Side-chain preferences of a nanobody at the helical face of an HPt domain

The surface covered by the binder lay on the helices of an HPt domain-containing protein from Eubacteriales. It combined aromatic and aliphatic side chains with an exposed asparagine and was flanked by glutamates. The binder was a nanobody of 124 residues. All structures and binding effects described here were computed, and none was measured.

Target sequence: MDSQIKAGLMAAGVDVDEALERFMGSEAMLSRFLKKFPADQGFAALTAALEAGDHEGAVNAAHTLKGLCGNLSIKPLFTGFDRQVALMRAGDWDGAAAMMPQLTEDYNRALEAILTLD

Starting nanobody: QVQLVESGGGLVQAGDSLTLSCAASGRSISHYTMGWFRQHPGKEREFVASISSSDGSTYYADSVKGRFTISRDDVKNMVYLQMNSLKPEDTAVYYCAATLVPYNAGRAKYYAYWGQGTQVTVSS

This is the structural model for those sequences.
């Protein structure tokens, strides 16, 4: 993994050292899993569910995104989706929806950094 | 990060045409859904048009359908808004916006990157 690419991932909130521990120190394996992130449909599913008032779909999408971001150590997104799921489960759907601007910003930053792996 | 700079705004008469340009830098726009929003005085930003990164599909607000055309040139890293048959109601600050999360709901909150805006004024 190029040192400039690694620095870009870290600047976008990816804890590369933590993620490498999970992937047995393999930068190649981490890179392969990060490269799959842009194809994930979870964020689109989350936005569609929230716009449609589909509460079950929204919590399922957010919970799946939390797990994915946690496994890849994308820390701002993991923290954000974890909080959003907690709001959804407490029935605070307005609060959950209000998080979408910040989550969108963090998701775009992570995607920008990940796309440099190609 | 992608940076966006709009240009081409100005003062025109009702019925005139105008082309807005959005110059992107810092990143290629090839992966981004690109959009135009506008803000009338004292109002929230409203959706005008978007163009998908994946297949070039375009979407328009009902108020501009048939009059406005969005296009993109990924080689030049440019986005355009052709505005025909302009009306005084089109008077607004026009913003170029970008997102890597594709969706077609036309909501400003799903766009992460924004230009500074360009003023379009249509006199009757």
């Amino acid at each position: 993994m190029d040192s400039q690419i690694k620095a870009g991932l870290m600047a976008a909130g990816v804890d590369v050292d933590e993620a490498l521990e999970r992937f047995m120190g393999s930068e190649a394996m981490l890179s392969r899993f990060l490269k799959k992130f842009p194809a994930d449909q979870g964020f689109a599913a989350l936005t569609a569910a929230l716009e449609a008032g589909d509460h079950e779909g929204a919590v399922n999408a957010a919970h799946t995104l939390k797990g994915l971001c946690g496994n890849l150590s994308i820390k701002p997104l993991f923290t954000g989706f974890d909080r959003q799921v907690a709001l959804m489960r407490a029935g605070d759907w307005d609060g959950a929806a209000a998080m979408m601007p910040q989550l969108t910003e963090d998701y775009n930053r992570a995607l920008e950094a990940i796309l440099t792996l190609d | 990060q992608v940076q966006l700079v709009e240009s081409g705004g100005g003062l025109v008469q009702a019925g005139d045409s105008l082309t807005l340009s959005c110059a992107a830098s810092g990143r290629s726009i090839s992966h981004y859904t690109m959009g135009w929003f506008r803000q009338h005085p004292g109002k929230e930003r409203e959706f005008v048009a978007s163009i998908s990164s994946s297949d070039g599909s375009t979407y328009y607000a009902d108020s501009v359908k048939g009059r406005f055309t969005i296009s993109r040139d990924d080689v030049k890293n440019m986005v355009y808004l052709q505005m025909n048959s302009l009306k005084p109601e089109d008077t607004a600050v026009y913003y170029c916006a970008a997102t890597l999360v594709p969706y077609n709901a036309g909501r400003a909150k799903y766009y992460a990157y924004w230009g500074q805006g360009t003023q379009v004024t249509v006199s009757s």

Residues were numbered sequentially along each chain, without an antibody numbering scheme. In the starting model, the binder's CDR3 ran across the target's F43, T47, E51, Y107 and N108, while CDR1 met the target's E112 and L115. Each round made one or more substitutions in the incumbent, the best design so far, and was judged against it.

Round 1 introduced T99D in CDR3, where the threonine had hydrogen-bonded to the target's N108. The variant showed reduced predicted binding and could not be placed reliably on the target. Aspartate can also accept hydrogen bonds, but it lacks the hydroxyl donor, and its charge may have been costly to bury.

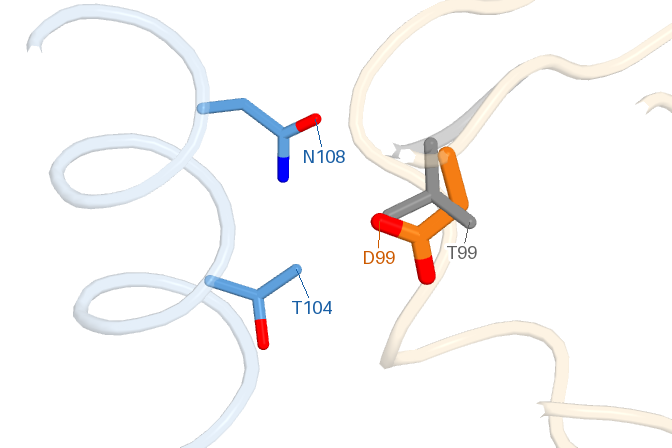
T99D, overlaid on the incumbent's pose, beside target T104 and N108, with the old side chain gray, the new one orange and target residues blue. Throughout, dashed lines are the polar contacts of just the one model drawn; the discussion ignores those that don't recur across predictions.

Round 2 made L100I in CDR3. The leucine had rested against the target's N108, L111, E112 and L115, with a backbone hydrogen bond to N108. The substitution weakened predicted binding and left the pose uncertain. Because isoleucine is similarly hydrophobic, shape was the likelier cause: branching next to the backbone may have spoiled the fit.

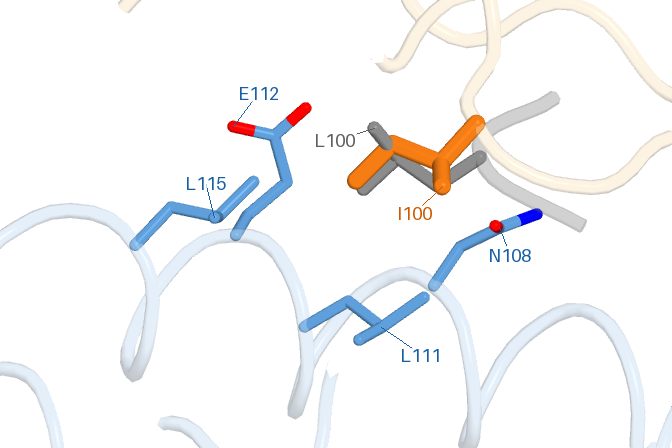
L100I beside target N108, L111, E112 and L115.

Round 3 combined R27F/T99K. The binder's R27, in CDR1, had only grazed the target's E112 and T116, while T99 held its bond to N108. The predicted result was a loss relative to the incumbent, with no dependable pose. The effects could not be separated, although both rounds at position 99 were consistent with a preference for a small, neutral side chain.

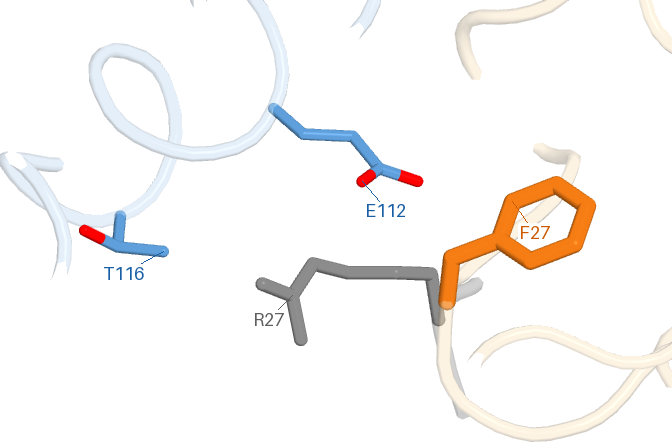
R27F, overlaid on the incumbent's pose, near target E112 and T116.

Round 4 tested R107Q/Y111R in CDR3. The binder's R107 had lain against the target's E51 and formed a salt bridge with it, and the binder's Y111 had brushed the target's T104. The variant showed reduced binding in the prediction, and its position was unresolved. Removing the charge pair may have contributed, but so may the loss of a tyrosine that supported the loop.

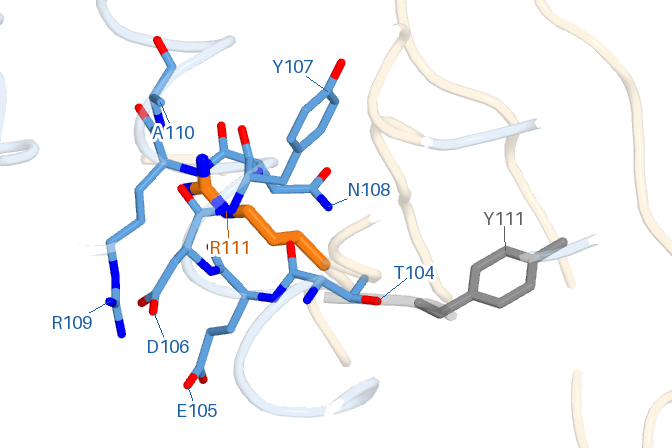
Y111R, overlaid on the incumbent's pose, beside the target stretch from T104 to A110.

Round 5 brought together V101I/K109Q/Y113W, all in CDR3. The valine had contacted the target's F43 and Y107, the lysine had formed a salt bridge with E51, and the tyrosine had covered N108 and E112, hydrogen-bonding to the latter. These substitutions greatly improved predicted binding, and the variant became the incumbent. The binder's I101 retained the valine's partners and also reached the target's T104 and N108. W113 covered N108 and E112 without the hydrogen bond, and Q109 only skimmed the target's M100, P101 and T104. Elsewhere, the binder's Y103 settled against F43, and its Y110 gained contact with T104 and a backbone hydrogen bond to N108. Fuller packing apparently outweighed the lost polar contacts, although this round could credit no single substitution.

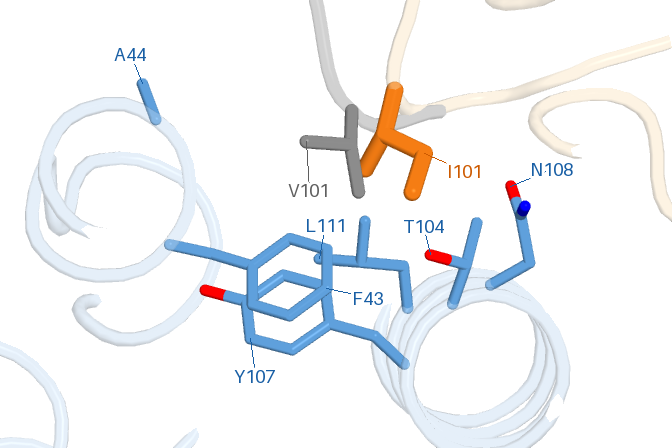
V101I among target F43, A44, T104, Y107, N108 and L111.

Round 6 applied Y32L/L100I/Y103M. The binder's Y32, in CDR1, had leaned on the target's E112 and hydrogen-bonded to it. L100 had contacted the target's L111, E112 and L115 and bonded to N108, while Y103, in CDR3, lay over F43 and A44. The computed result was a large loss against the incumbent, without a credible pose. L100I had already been unfavorable alone, and removing two aromatic rings may have compounded the poor fit.

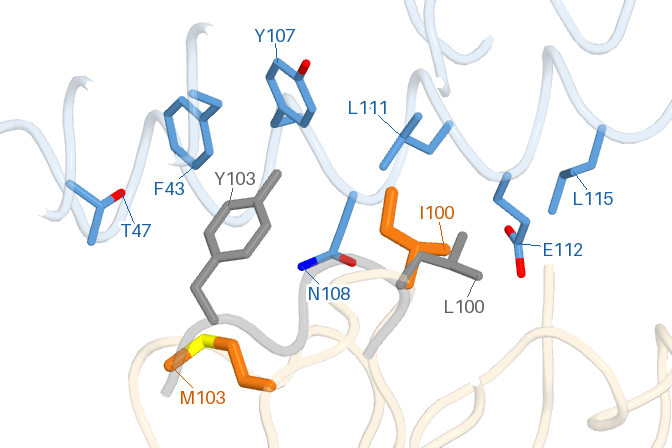
L100I and Y103M, overlaid on the incumbent's pose, near target F43, T47, N108, L111 and L115.

Round 7 paired Y32R/L100Q, again replacing the tyrosine bonded to the target's E112 and the leucine beside its L111 and L115. The variant showed sharply reduced predicted binding and no settled placement. Arginine could in principle pair with E112, but it lacks the aromatic ring, and glutamine put a polar amide beside target leucines. Either could have accounted for the result.

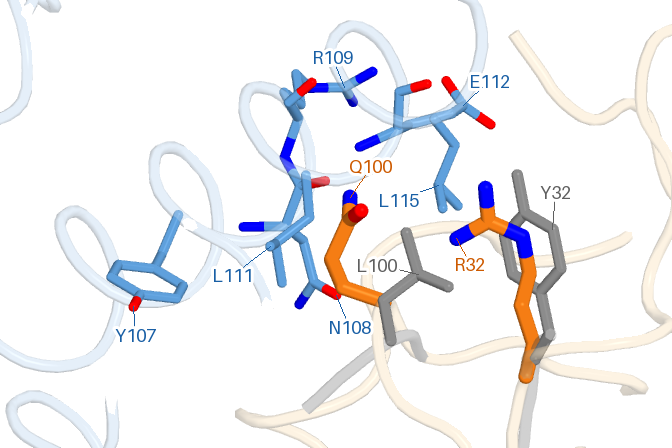
L100Q and Y32R, overlaid on the incumbent's pose, near target N108, L111, E112 and L115.

Round 8 made Q109E/A112K/W113Y in CDR3. The glutamine had been in marginal contact with the target's M100, P101 and T104, the alanine had sat against N108, and the tryptophan had covered N108 and E112. The combination was predicted to weaken binding severely, and no trustworthy pose emerged. Lysine may have crowded the alanine's space, but the new acid and the smaller ring were also possible causes.

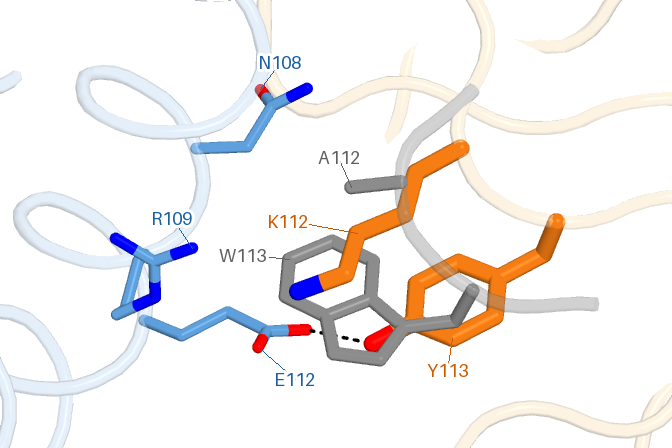
W113Y and A112K beside target N108, R109 and E112.

Round 9 examined Y32A alone, removing the ring and hydroxyl that had engaged the target's E112. Predicted binding fell far below that of the incumbent, and the pose became uncertain. This isolated the tyrosine's importance. Together with the leucine and arginine variants, it suggested that the site needed both the flat ring and its hydrogen bond, although their shares remained unknown.

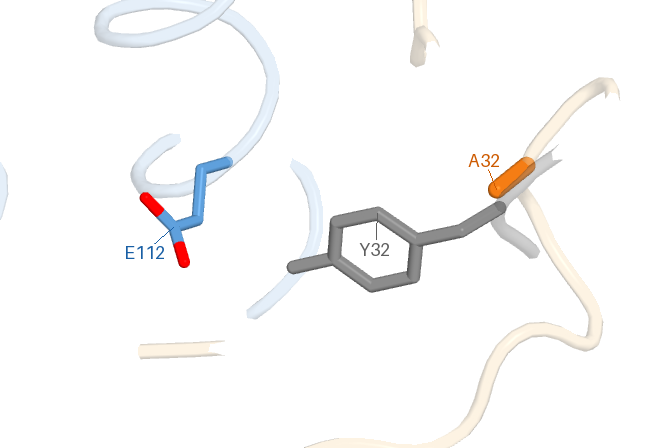
Y32A beside target E112.

Round 10 introduced A105P/R107K in CDR3. The alanine had made no persistent contact with the target, and the arginine had formed a salt bridge with E51. The variant showed improved predicted binding and became the incumbent. The binder's P105 likewise made no lasting contact, and its K107 only grazed E51, so the contacts did not explain the gain. Proline may have stiffened the loop in a suitable shape, but it was not tested alone. A firm salt bridge at this position appeared dispensable.

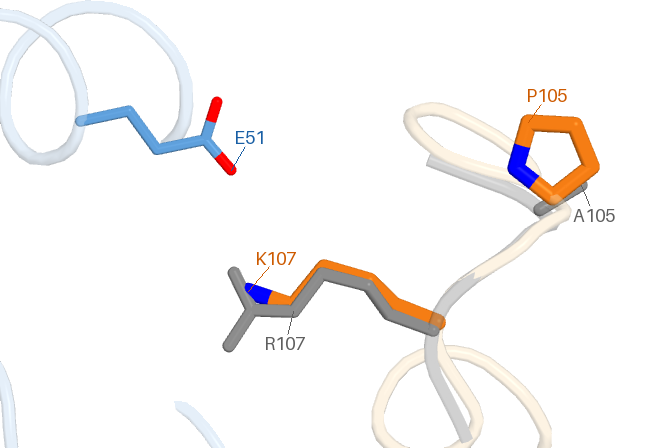
R107K and A105P, with target E51.

Round 11 combined Y32R/Y103M. The binder's Y32 had remained bonded to the target's E112, and its Y103 by then spanned F43, A44 and T47. The pair greatly weakened modelled binding and yielded no reliable pose. This agreed with the earlier dependence on Y32, so the cost of exchanging the ring at 103 for a flexible methionine could not be judged.

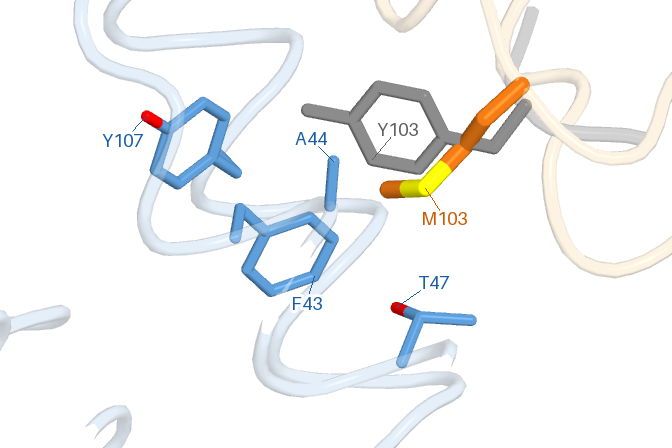
Y103M beside target F43, A44, T47 and Y107.

Round 12 tested Y110E in CDR3. The tyrosine had rested on the target's T47 and hydrogen-bonded to E51, while its backbone bonded to N108. The prediction was a large loss relative to the incumbent, with the binder's placement in doubt. Glutamate probably did harm in two ways, removing the ring and replacing a hydrogen-bond donor with a charge that would repel E51.

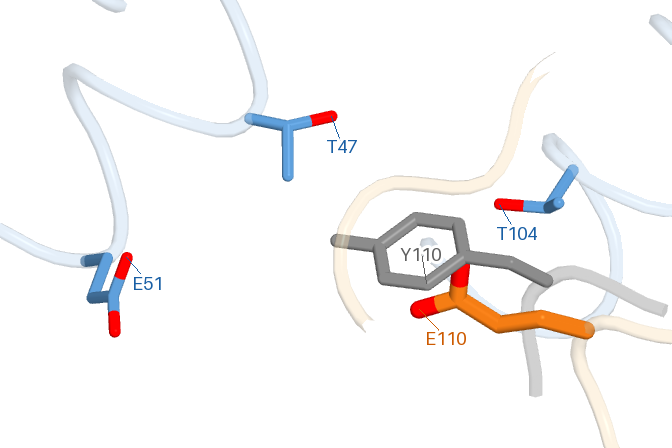
Y110E beside target T47, E51 and T104.

Round 13 made W113Y alone, at the tryptophan covering the target's N108 and E112. The variant showed much reduced predicted binding and lacked a convincing pose. Tyrosine had hydrogen-bonded to E112 in the starting design, but in this later background the broader indole surface seemed to matter more. The result suggested that tryptophan had contributed to the gain in round 5.

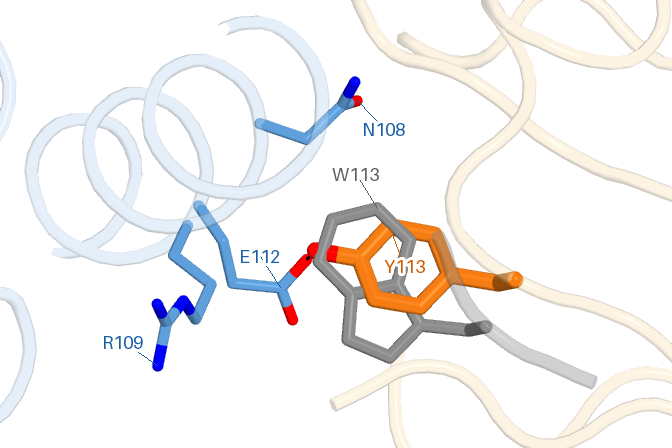
W113Y beside target N108, R109 and E112.

Round 14 applied R27I/Y103H/Y110Q. The binder's R27 had by then come to lie against the target's E112, Y103 covered F43, A44 and T47, and Y110 engaged T47, E51 and N108. The set markedly weakened predicted binding, and no pose could be assigned with confidence. Glutamine carries no charge, so a lost ring at 110 could explain both this round and round 12, although the other substitutions prevented a firm attribution.

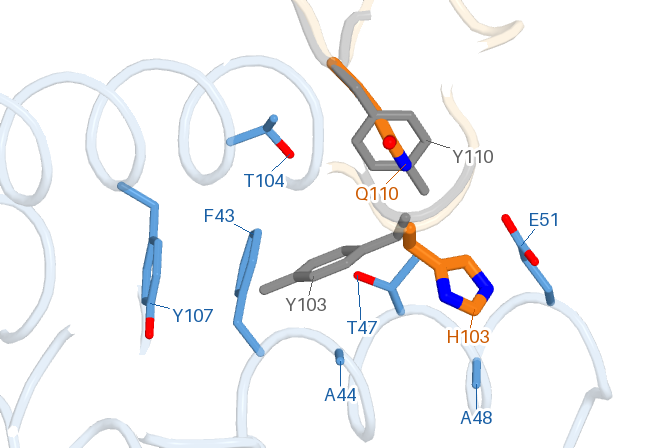
Y103H and Y110Q, overlaid on the incumbent's pose, near target F43, A44, T47 and E51.

Round 15 introduced H31R in CDR1, where the histidine had rested against the target's L115. The computed result was a gain over the incumbent, and the substitution was kept. Arginine preserved the L115 contact and added a salt bridge to the target's D118, in a loop beyond the helix. Its long aliphatic stem and charged tip probably suited a hydrophobic residue with an acid just past it.

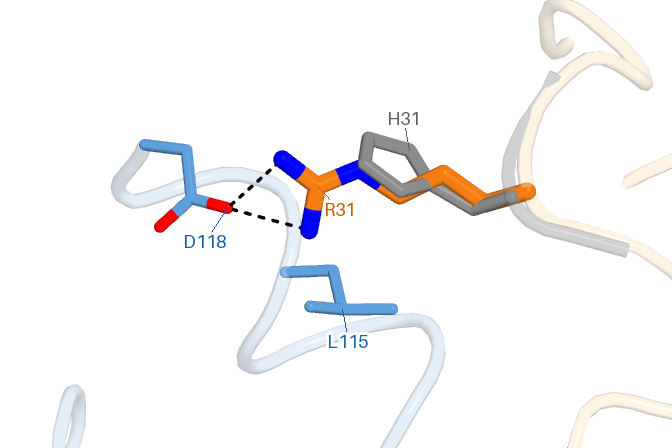
H31R beside target L115 and D118.

The best design overall therefore carried H31R/V101I/A105P/R107K/K109Q/Y113W. It was predicted to bind far better than the starting nanobody, with a confidently modelled interface.

Final nanobody: QVQLVESGGGLVQAGDSLTLSCAASGRSISRYTMGWFRQHPGKEREFVASISSSDGSTYYADSVKGRFTISRDDVKNMVYLQMNSLKPEDTAVYYCAATLIPYNPGKAQYYAWWGQGTQVTVSS

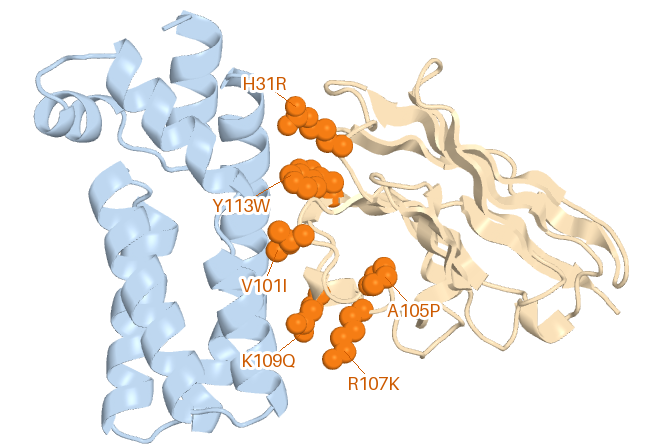
The whole final complex, with the target pale blue, the binder pale orange and side chains that differ from the start as orange spheres.

The predictions favored a binder that enclosed the target's N108 and E112 with close packing and hydrogen bonds. Around N108, this meant a small neutral threonine at binder position 99, backbone bonds from 100 and 110, and tryptophan at 113. E112 was best met by tyrosine at 32, supported by the backbone of the binder's V2. The target's L111 and L115 suited leucine at 100, and its E51 suited tyrosine at 110. Isoleucine at 101 and tyrosine at 103 covered the patch around the target's F43, and alanine at 112 lay against N108, although none of these was tested alone. At the rim, arginine at 31 was favored for reaching D118, whereas salt bridges to E51 were not required. The predictions argued against an acid at 99 or 110, isoleucine at 100, and smaller replacements for the aromatic side chains at 32, 110 and 113.